The target is the ribonuclease P protein component from Cytophagales.

Target sequence: MGTFTEHSAEEQPLSYRFPKEERLRSKKLIEQLFREGSSFNSYPLRFVALQVPGSAELPVQVLVSVSKRSFKKAVDRNRIKRQMREAYRLHKHTLSKANPEGGTWCIGILYIGKEKSPFNVISKKLNLGLERLLTK

Starting nanobody, numbered sequentially along the chain: EVQLVESGGGVVQPGGSLRLSCAASGFTISKYQTAWYRQAAGIERELIASINKGGTPNYVDSVKGRFTISRDNSENTMYLQMNSLRAEDTGLYYCARIGPLRAGGRYWGQGTLVTVSS

Modelled complex:
Amino acid sequence: MGTFTEHSAEEQPLSYRFPKEERLRSKKLIEQLFREGSSFNSYPLRFVALQVPGSAELPVQVLVSVSKRSFKKAVDRNRIKRQMREAYRLHKHTLSKANPEGGTWCIGILYIGKEKSPFNVISKKLNLGLERLLTK
Amino acid sequence: EVQLVESGGGVVQPGGSLRLSCAASGFTISKYQTAWYRQAAGIERELIASINKGGTPNYVDSVKGRFTISRDNSENTMYLQMNSLRAEDTGLYYCARIGPLRAGGRYWGQGTLVTVSS
């Protein structure tokens, strides 16, 4: 009569989501990140990174941003942000190789291109940037 | 050769203070993010305080207000002032130069032991 189901193959969905817990939202940390983080370009993207003492639950927090200077219209910035978030979701498992050493990595991914780019370019350059974050 | 040498550990009563030092050689300390970690028995190392290239400090909540990270760039040395020590602060304290996201890019000292006990 009881309904105990065994563990189903219903999956642990590999999370291809970018939930709010993984988003860097602290204004104080964002300011530190852009001021004092280590940075490099993977044009049309720029990457910045900083480690802080942090949540043991969240080894990485990511911010995606598009320059108002380059794109005055909000619709354009939102479209580029969506493309960047999609690319991030597809490639975020590259960061599973990150070693938090008990802290939280704060990562910023900025669109610095002067013109819109096709998704395949954004996706390629984002993945290359994530891989570069892992190197010395 | 990059080296980090910790000193200043010891035995102290609850409520007491200690100052740890991390002497760096082989690199300029102000050009990197550097940090203090601690490791209690049977637990992974915990990042407890960091200081950014530009000098901004960050702390884990359990030490905030009690510990102060600082550095003297002319002496190429980082410090951890530990006040209001508690038994749970007992552990091996390491300094490190934070490197790339992947392990293996971080340089560690040998550690200095802090024991907080009556």

All structures and outcomes described here are computed predictions, and none has been measured.

The first trial makes L101->F in the nanobody's CDR3, and computed binding stays about level. The leucine rests against target A98, W105, L133 and L134, with a backbone hydrogen bond to N99. Phenylalanine keeps target L133 but otherwise moves over to S38, F40 and A49, while binder P100 trades target T135 and K136 for S38. The loop seems to exchange one partly hydrophobic surface for another of similar worth. The starting design remains the template, the best design so far and the base for the next mutation.

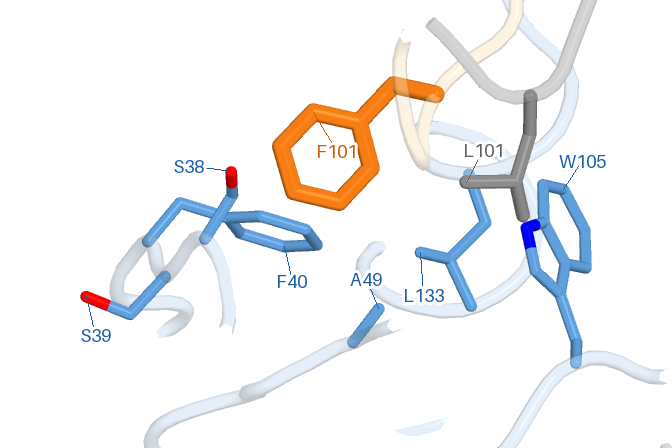
L101->F, with the old side chain in gray laid onto the new pose, the new one in orange, and target residues including F40, W105 and L133 in blue. Dashes in these pictures mark polar contacts in a single prediction; the text goes by what most predictions agree on, which may be fewer bonds.

R106->K, also in CDR3, is predicted to be tolerated, with no real gain. Lysine preserves the arginine's hydrogen bond to target Q51 and turns its contact with target E101 into a salt bridge. Target Q51 also gains a hydrogen bond from binder Y37 but loses its packing with binder Q33. Either long, positive side chain appears to serve, and the template keeps arginine.

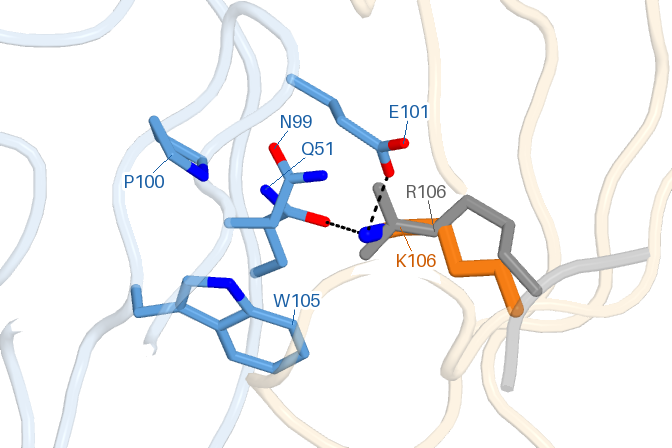
R106->K beside target Q51, E101 and W105.

Pairing N52->S in CDR2 with L101->F makes predicted binding much weaker. Binder N52 hydrogen-bonds to Q32 and E36 on a target helix and touches target L50. The shorter serine reaches only E36, and the backbone bonds from binder G54 and G55 to that glutamate disappear. Binder F101 lies against target F40 and L133. Since L101->F alone is neutral on this template, the likely cause is the serine or the combination.

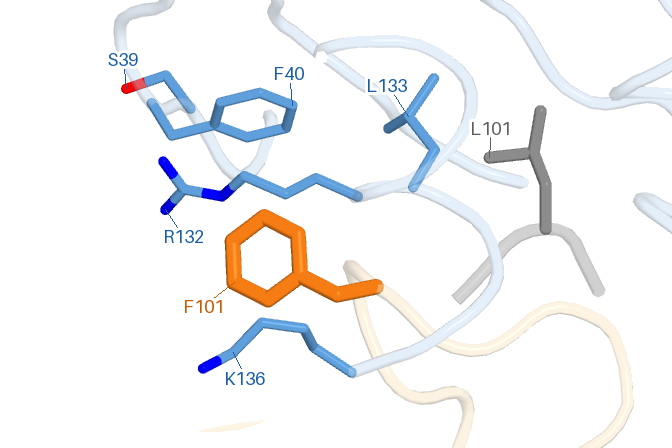
L101->F from the double mutation, near target F40 and L133, with the old binder overlaid on the new pose.

With Q33->N in CDR1, computed binding goes down sharply. The glutamine lies along target L50 and Q51 and hydrogen-bonds to the backbone of Q51. Asparagine offers the same amide on a side chain one carbon shorter, so it may fall short of that strand. The variant cannot be placed reliably on the target, which leaves this an inference from the old contacts.

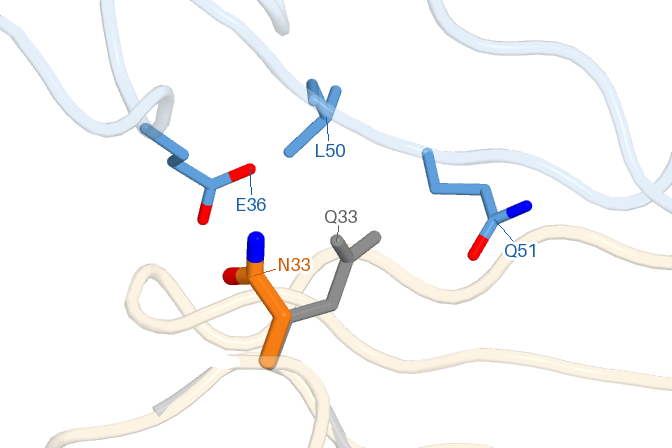
Q33->N superimposed on the template's pose, with target E36, L50 and Q51.

The CDR2 mutation T56->R scores below the template. Threonine touches target Q32 and hydrogen-bonds to R35 and E36. Arginine still meets Q32, but gives up those bonds and brings its positive charge close to target R35. Binder G55 also loses its backbone bond to target E36. Repulsion and a thinner hydrogen-bond network probably both contribute.

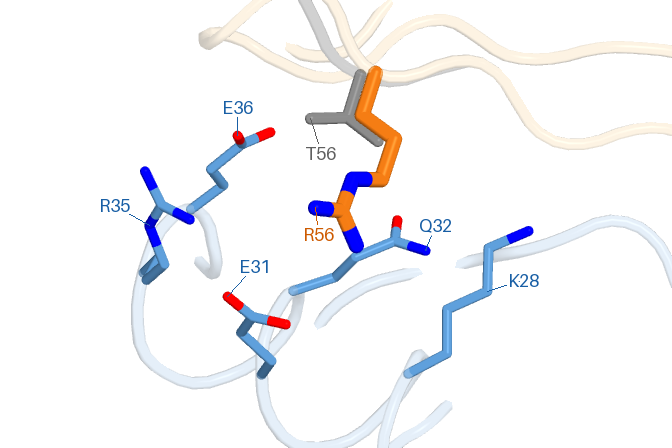
T56->R facing target Q32, R35 and E36.

N52->A, on its own, is predicted to be damaging. Alanine stays in contact with target E36, but it cannot make the asparagine's hydrogen bonds to Q32 and E36, and it no longer reaches L50. Contacts elsewhere hold steady, which suggests that the amide side chain itself matters at this spot in CDR2.

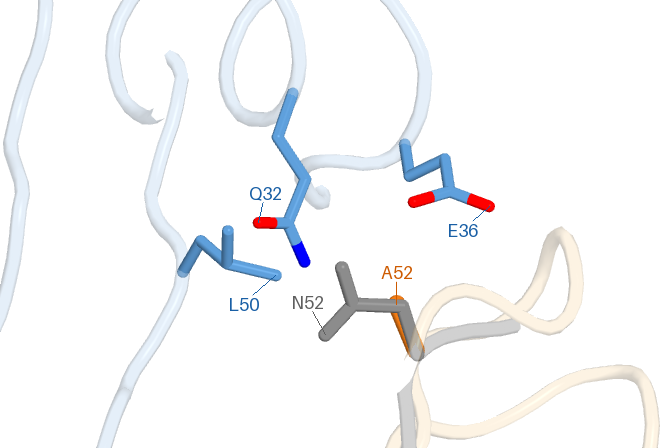
N52->A with target Q32, E36 and L50.

Back in CDR3, A103->Y comes out ahead in the prediction. Alanine sits against target N99, whereas the much larger tyrosine only grazes N99 and E101, so its own contacts do not explain the gain. The benefit may be indirect: target E101 gains a salt bridge with binder R45 and a hydrogen bond from the backbone of binder G105, although binder R106 lets go of target Q51 and E101. This variant becomes the template.

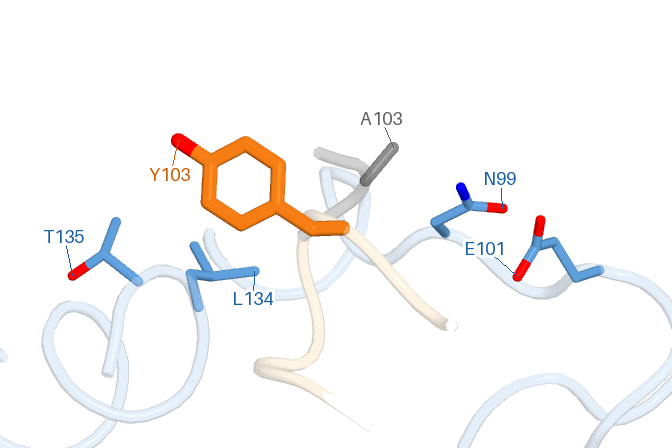
A103->Y near target N99 and E101.

S50->Y in CDR2 scores far below the new template. The serine lies at the very edge of contact with target Q51, V52 and P53, and the tyrosine variant has no dependable binding arrangement. A lightly touching residue can look like an invitation to add bulk, but this gap may be too narrow for a ring.

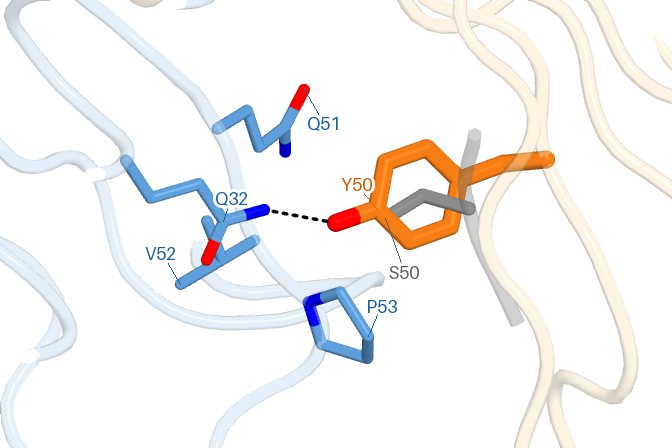
S50->Y next to target Q51, V52 and P53.

Two CDR2 mutations, K53->H and T56->E, together send computed binding steeply down. In the template, K53 leans on target E36, and T56 sits by the same helix. Replacing the lysine and adding a negative charge near E36 could make the electrostatics unfavorable. However, the variant's placement is uncertain, and neither mutation can be blamed separately.

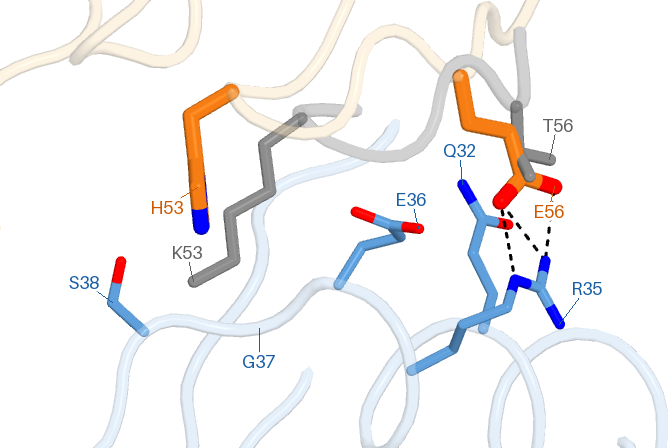
K53->H and T56->E by target Q32, R35 and E36.

L101->F returns, now on the template carrying Y103, and predicted binding is weaker. The leucine contacts target A98, W105, L133 and L134 and makes backbone bonds to N99 and L133. Phenylalanine settles on target S38, S39, F40 and L133 without those bonds, and the salt bridge from binder R45 to target E101 is lost. A once neutral mutation may now cost something because it undoes part of the arrangement that came with Y103.

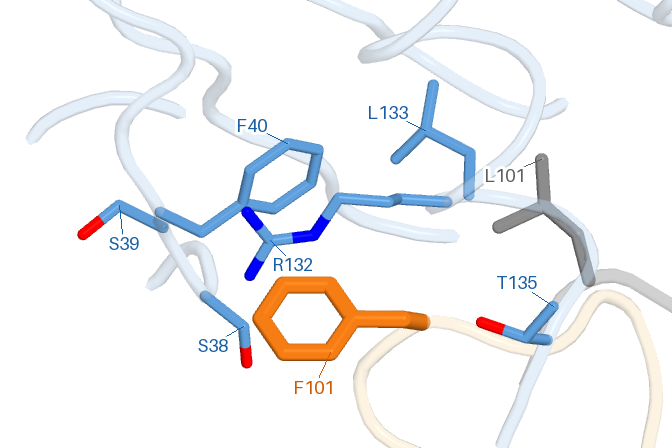
L101->F by target S38, S39, F40 and L133, with the old binder overlaid on the new pose.

Y103->L comes out behind in the prediction. Where the tyrosine hardly meets the target, leucine nestles against target A98, W105, L133 and L134 and forms a backbone bond with L133. Meanwhile, binder R45 loses its salt bridge and binder P100 leaves target T135 and K136. Those losses may outweigh the new packing, so a well-seated residue does not guarantee a better design.

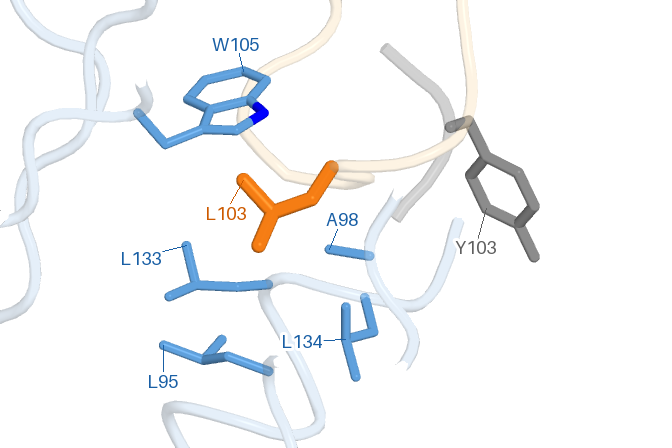
Y103->L among target A98, W105, L133 and L134, with the old binder overlaid on the new pose.

Putting two aromatics into CDR3, G99->W and R102->F, is predicted to be damaging. The glycine only skims target W105, while tryptophan reaches S38 and K136. Phenylalanine spreads across target V60, L95, A98, W105, I107 and L134, but lacks the arginine's backbone bond to L134. The binder's R45 salt bridge also goes, as does the bond from binder L101 to target N99. Added hydrophobic contact apparently fails to repay the polar losses, though each mutation's share is unknown.

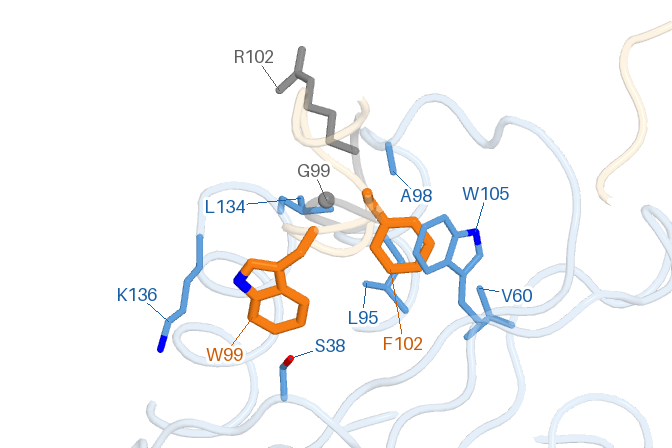
G99->W and R102->F with target S38, W105, L134 and K136.

When S50->D in CDR2 is combined with Y103->I in CDR3, predicted binding is far weaker. Both original residues touch the target only lightly, and the variant yields no trustworthy complex to inspect. Aspartate may put a charge into a confined space, which would fit the tyrosine result at position 50, but the isoleucine could also be responsible.

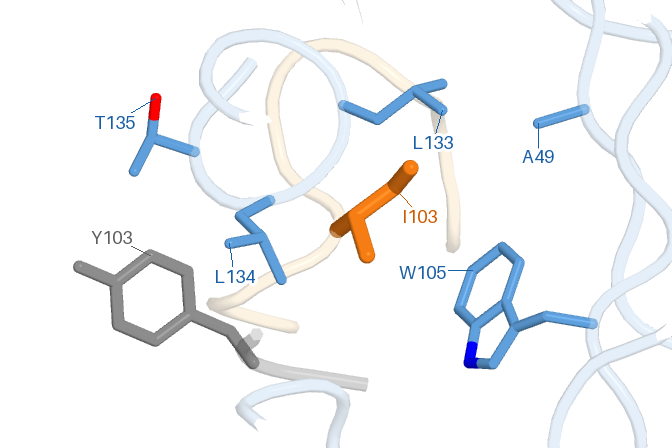
Y103->I superimposed on the template's pose, near target W105, L133 and L134.

N58->S in CDR2, together with L101->F, scores far below the template. Binder N58 hydrogen-bonds to target Q32 and rests on V52 and P53, while binder L101 holds the patch around target W105. The new contacts cannot be assigned with confidence. L101->F alone already hurts this template, but the larger drop suggests that shortening N58 adds a cost.

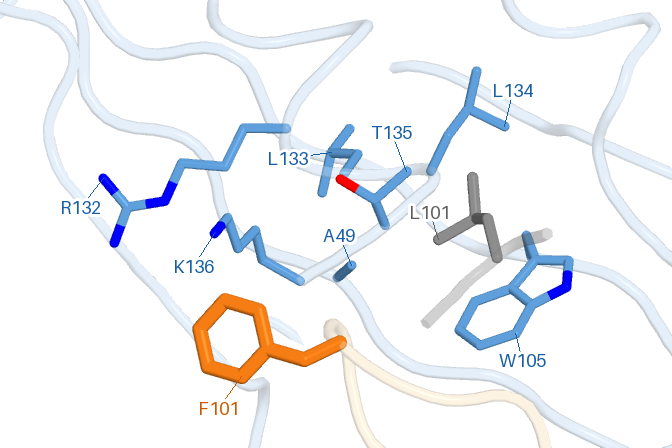
L101->F from this pair, superimposed on the template's pose, near target W105, L133 and L134.

With P100->N in CDR3, computed binding is essentially unchanged. Proline touches target T135 and K136, asparagine keeps only K136, and binder R102 loses its backbone bond to target L134. Neither the proline ring nor those lost contacts seem essential. The template stays as it is.

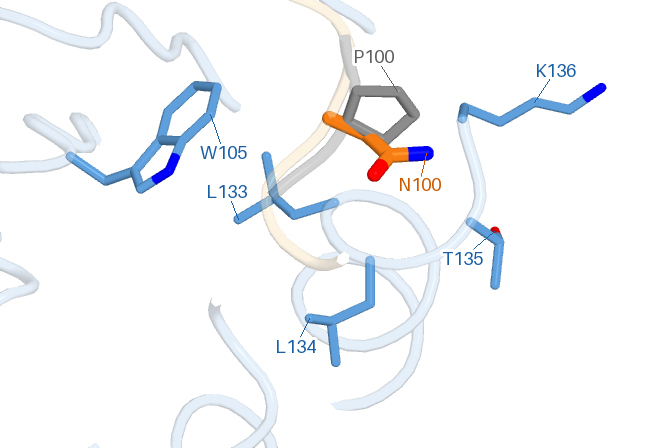
P100->N beside target L134, T135 and K136.

The CDR3 pair I98->W and R102->I makes computed binding go down. Binder I98 contacts target Q51 and W105, but the larger tryptophan retains only Q51. Position 102 extends its packing from target L134 to A98, W105 and L133 as well, and its backbone bond switches from L134 to L133. Binder L47 parts from target Q51, and binder P100 from T135 and K136. With gains and losses so mixed, the contacts single out no cause.

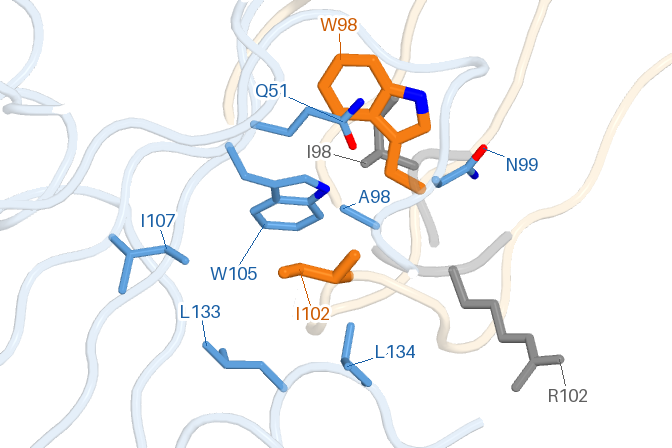
I98->W and R102->I near target Q51, W105 and L133, with the old binder overlaid on the new pose.

After N58->V in CDR2, predicted binding is much weaker. The asparagine both lies against target V52 and P53 and hydrogen-bonds to target Q32. Valine is similar in size, but its branched, nonpolar side chain cannot make that bond. The variant's position on the target is too uncertain to show what happens instead. Still, both this trial and the earlier one with serine here fall far behind, which suggests that the position needs an amide able to reach target Q32.

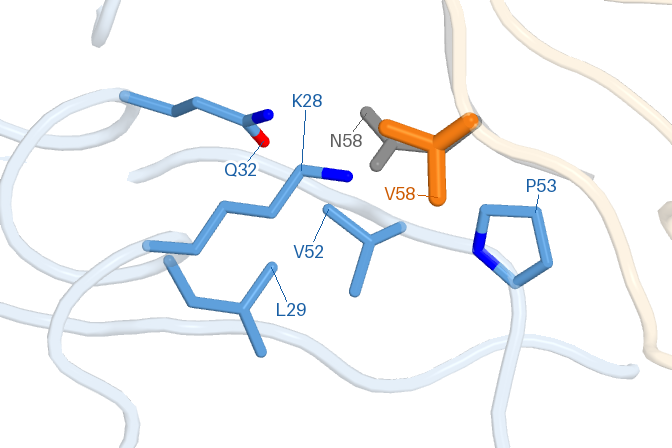
N58->V next to target Q32, V52 and P53.

G99->D and P100->A, neighbors in CDR3, are together predicted to be advantageous. Position 99 stays marginal, brushing target Q51 instead of W105. Alanine leaves the proline's place by target T135 and K136 to sit against A49 and L50, and its backbone hydrogen-bonds to target W105. Binder L101 moves onto target S38, S39 and F40, and binder Y103 now covers target A98, W105 and L134, although the R45 salt bridge is lost. Removing the rigid proline may let the loop settle differently, but replacing glycine also alters backbone preferences, so the credit belongs to the pair. Both mutations are kept.

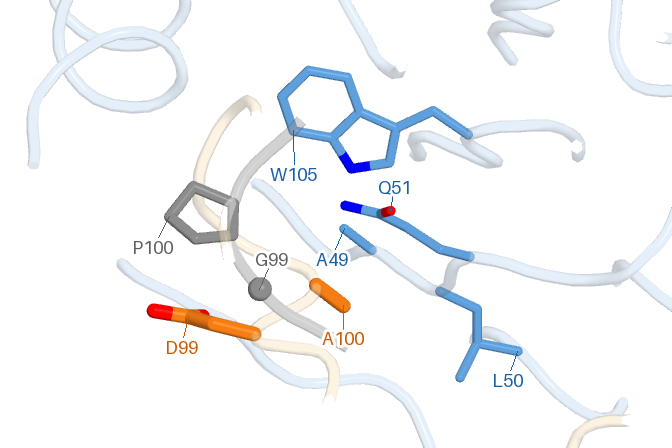
G99->D and P100->A by target A49, L50, Q51 and W105, with the old binder overlaid on the new pose.

The best design overall carries G99->D, P100->A and A103->Y. Its predicted binding is stronger than the starting nanobody's, and its interface is modelled with confidence.

Final sequence: EVQLVESGGGVVQPGGSLRLSCAASGFTISKYQTAWYRQAAGIERELIASINKGGTPNYVDSVKGRFTISRDNSENTMYLQMNSLRAEDTGLYYCARIDALRYGGRYWGQGTLVTVSS

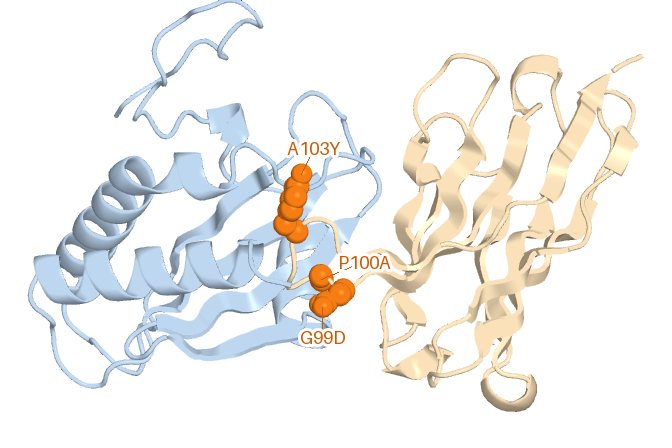
The final complex, with the target in pale blue, the binder in pale orange, and binder D99, A100 and Y103 as orange spheres.

Against this target, the predictions favor a compact, polar CDR2 facing the helix that carries Q32 and E36. That means asparagines at binder positions 52 and 58, threonine at 56, and the backbones of G54 and G55 bonding to target E36. They also favor a small, neutral serine at 50 and a glutamine at 33, long enough to reach the backbone of target Q51. Around this core, binder I98 and R106 meet target Q51, with lysine tolerated at 106 in the starting design. In the framework, Y37 and W108 contact target E101, and L47 lies against target V52 and P53.

CDR3 has more room for change. The preferred arrangement puts a small alanine at 100 against target A49 and L50, leucine at 101 against F40 and L133, and tyrosine at 103 on the hydrophobic patch around target W105 and L134. Aspartate at 99 accompanies them, though its own role is unresolved.

The predictions argue against shortening or removing the binder's amide side chains at 33, 52 and 58, against bulk at 50, and against arginine at 56. Acidic residues at 50 and 56 are suspect too, though they appear only in double mutations. Extra hydrophobic contact in CDR3 is not enough by itself, since several variants gain it and still fall behind in predicted binding. Each mutation there is best judged by what happens to the whole loop.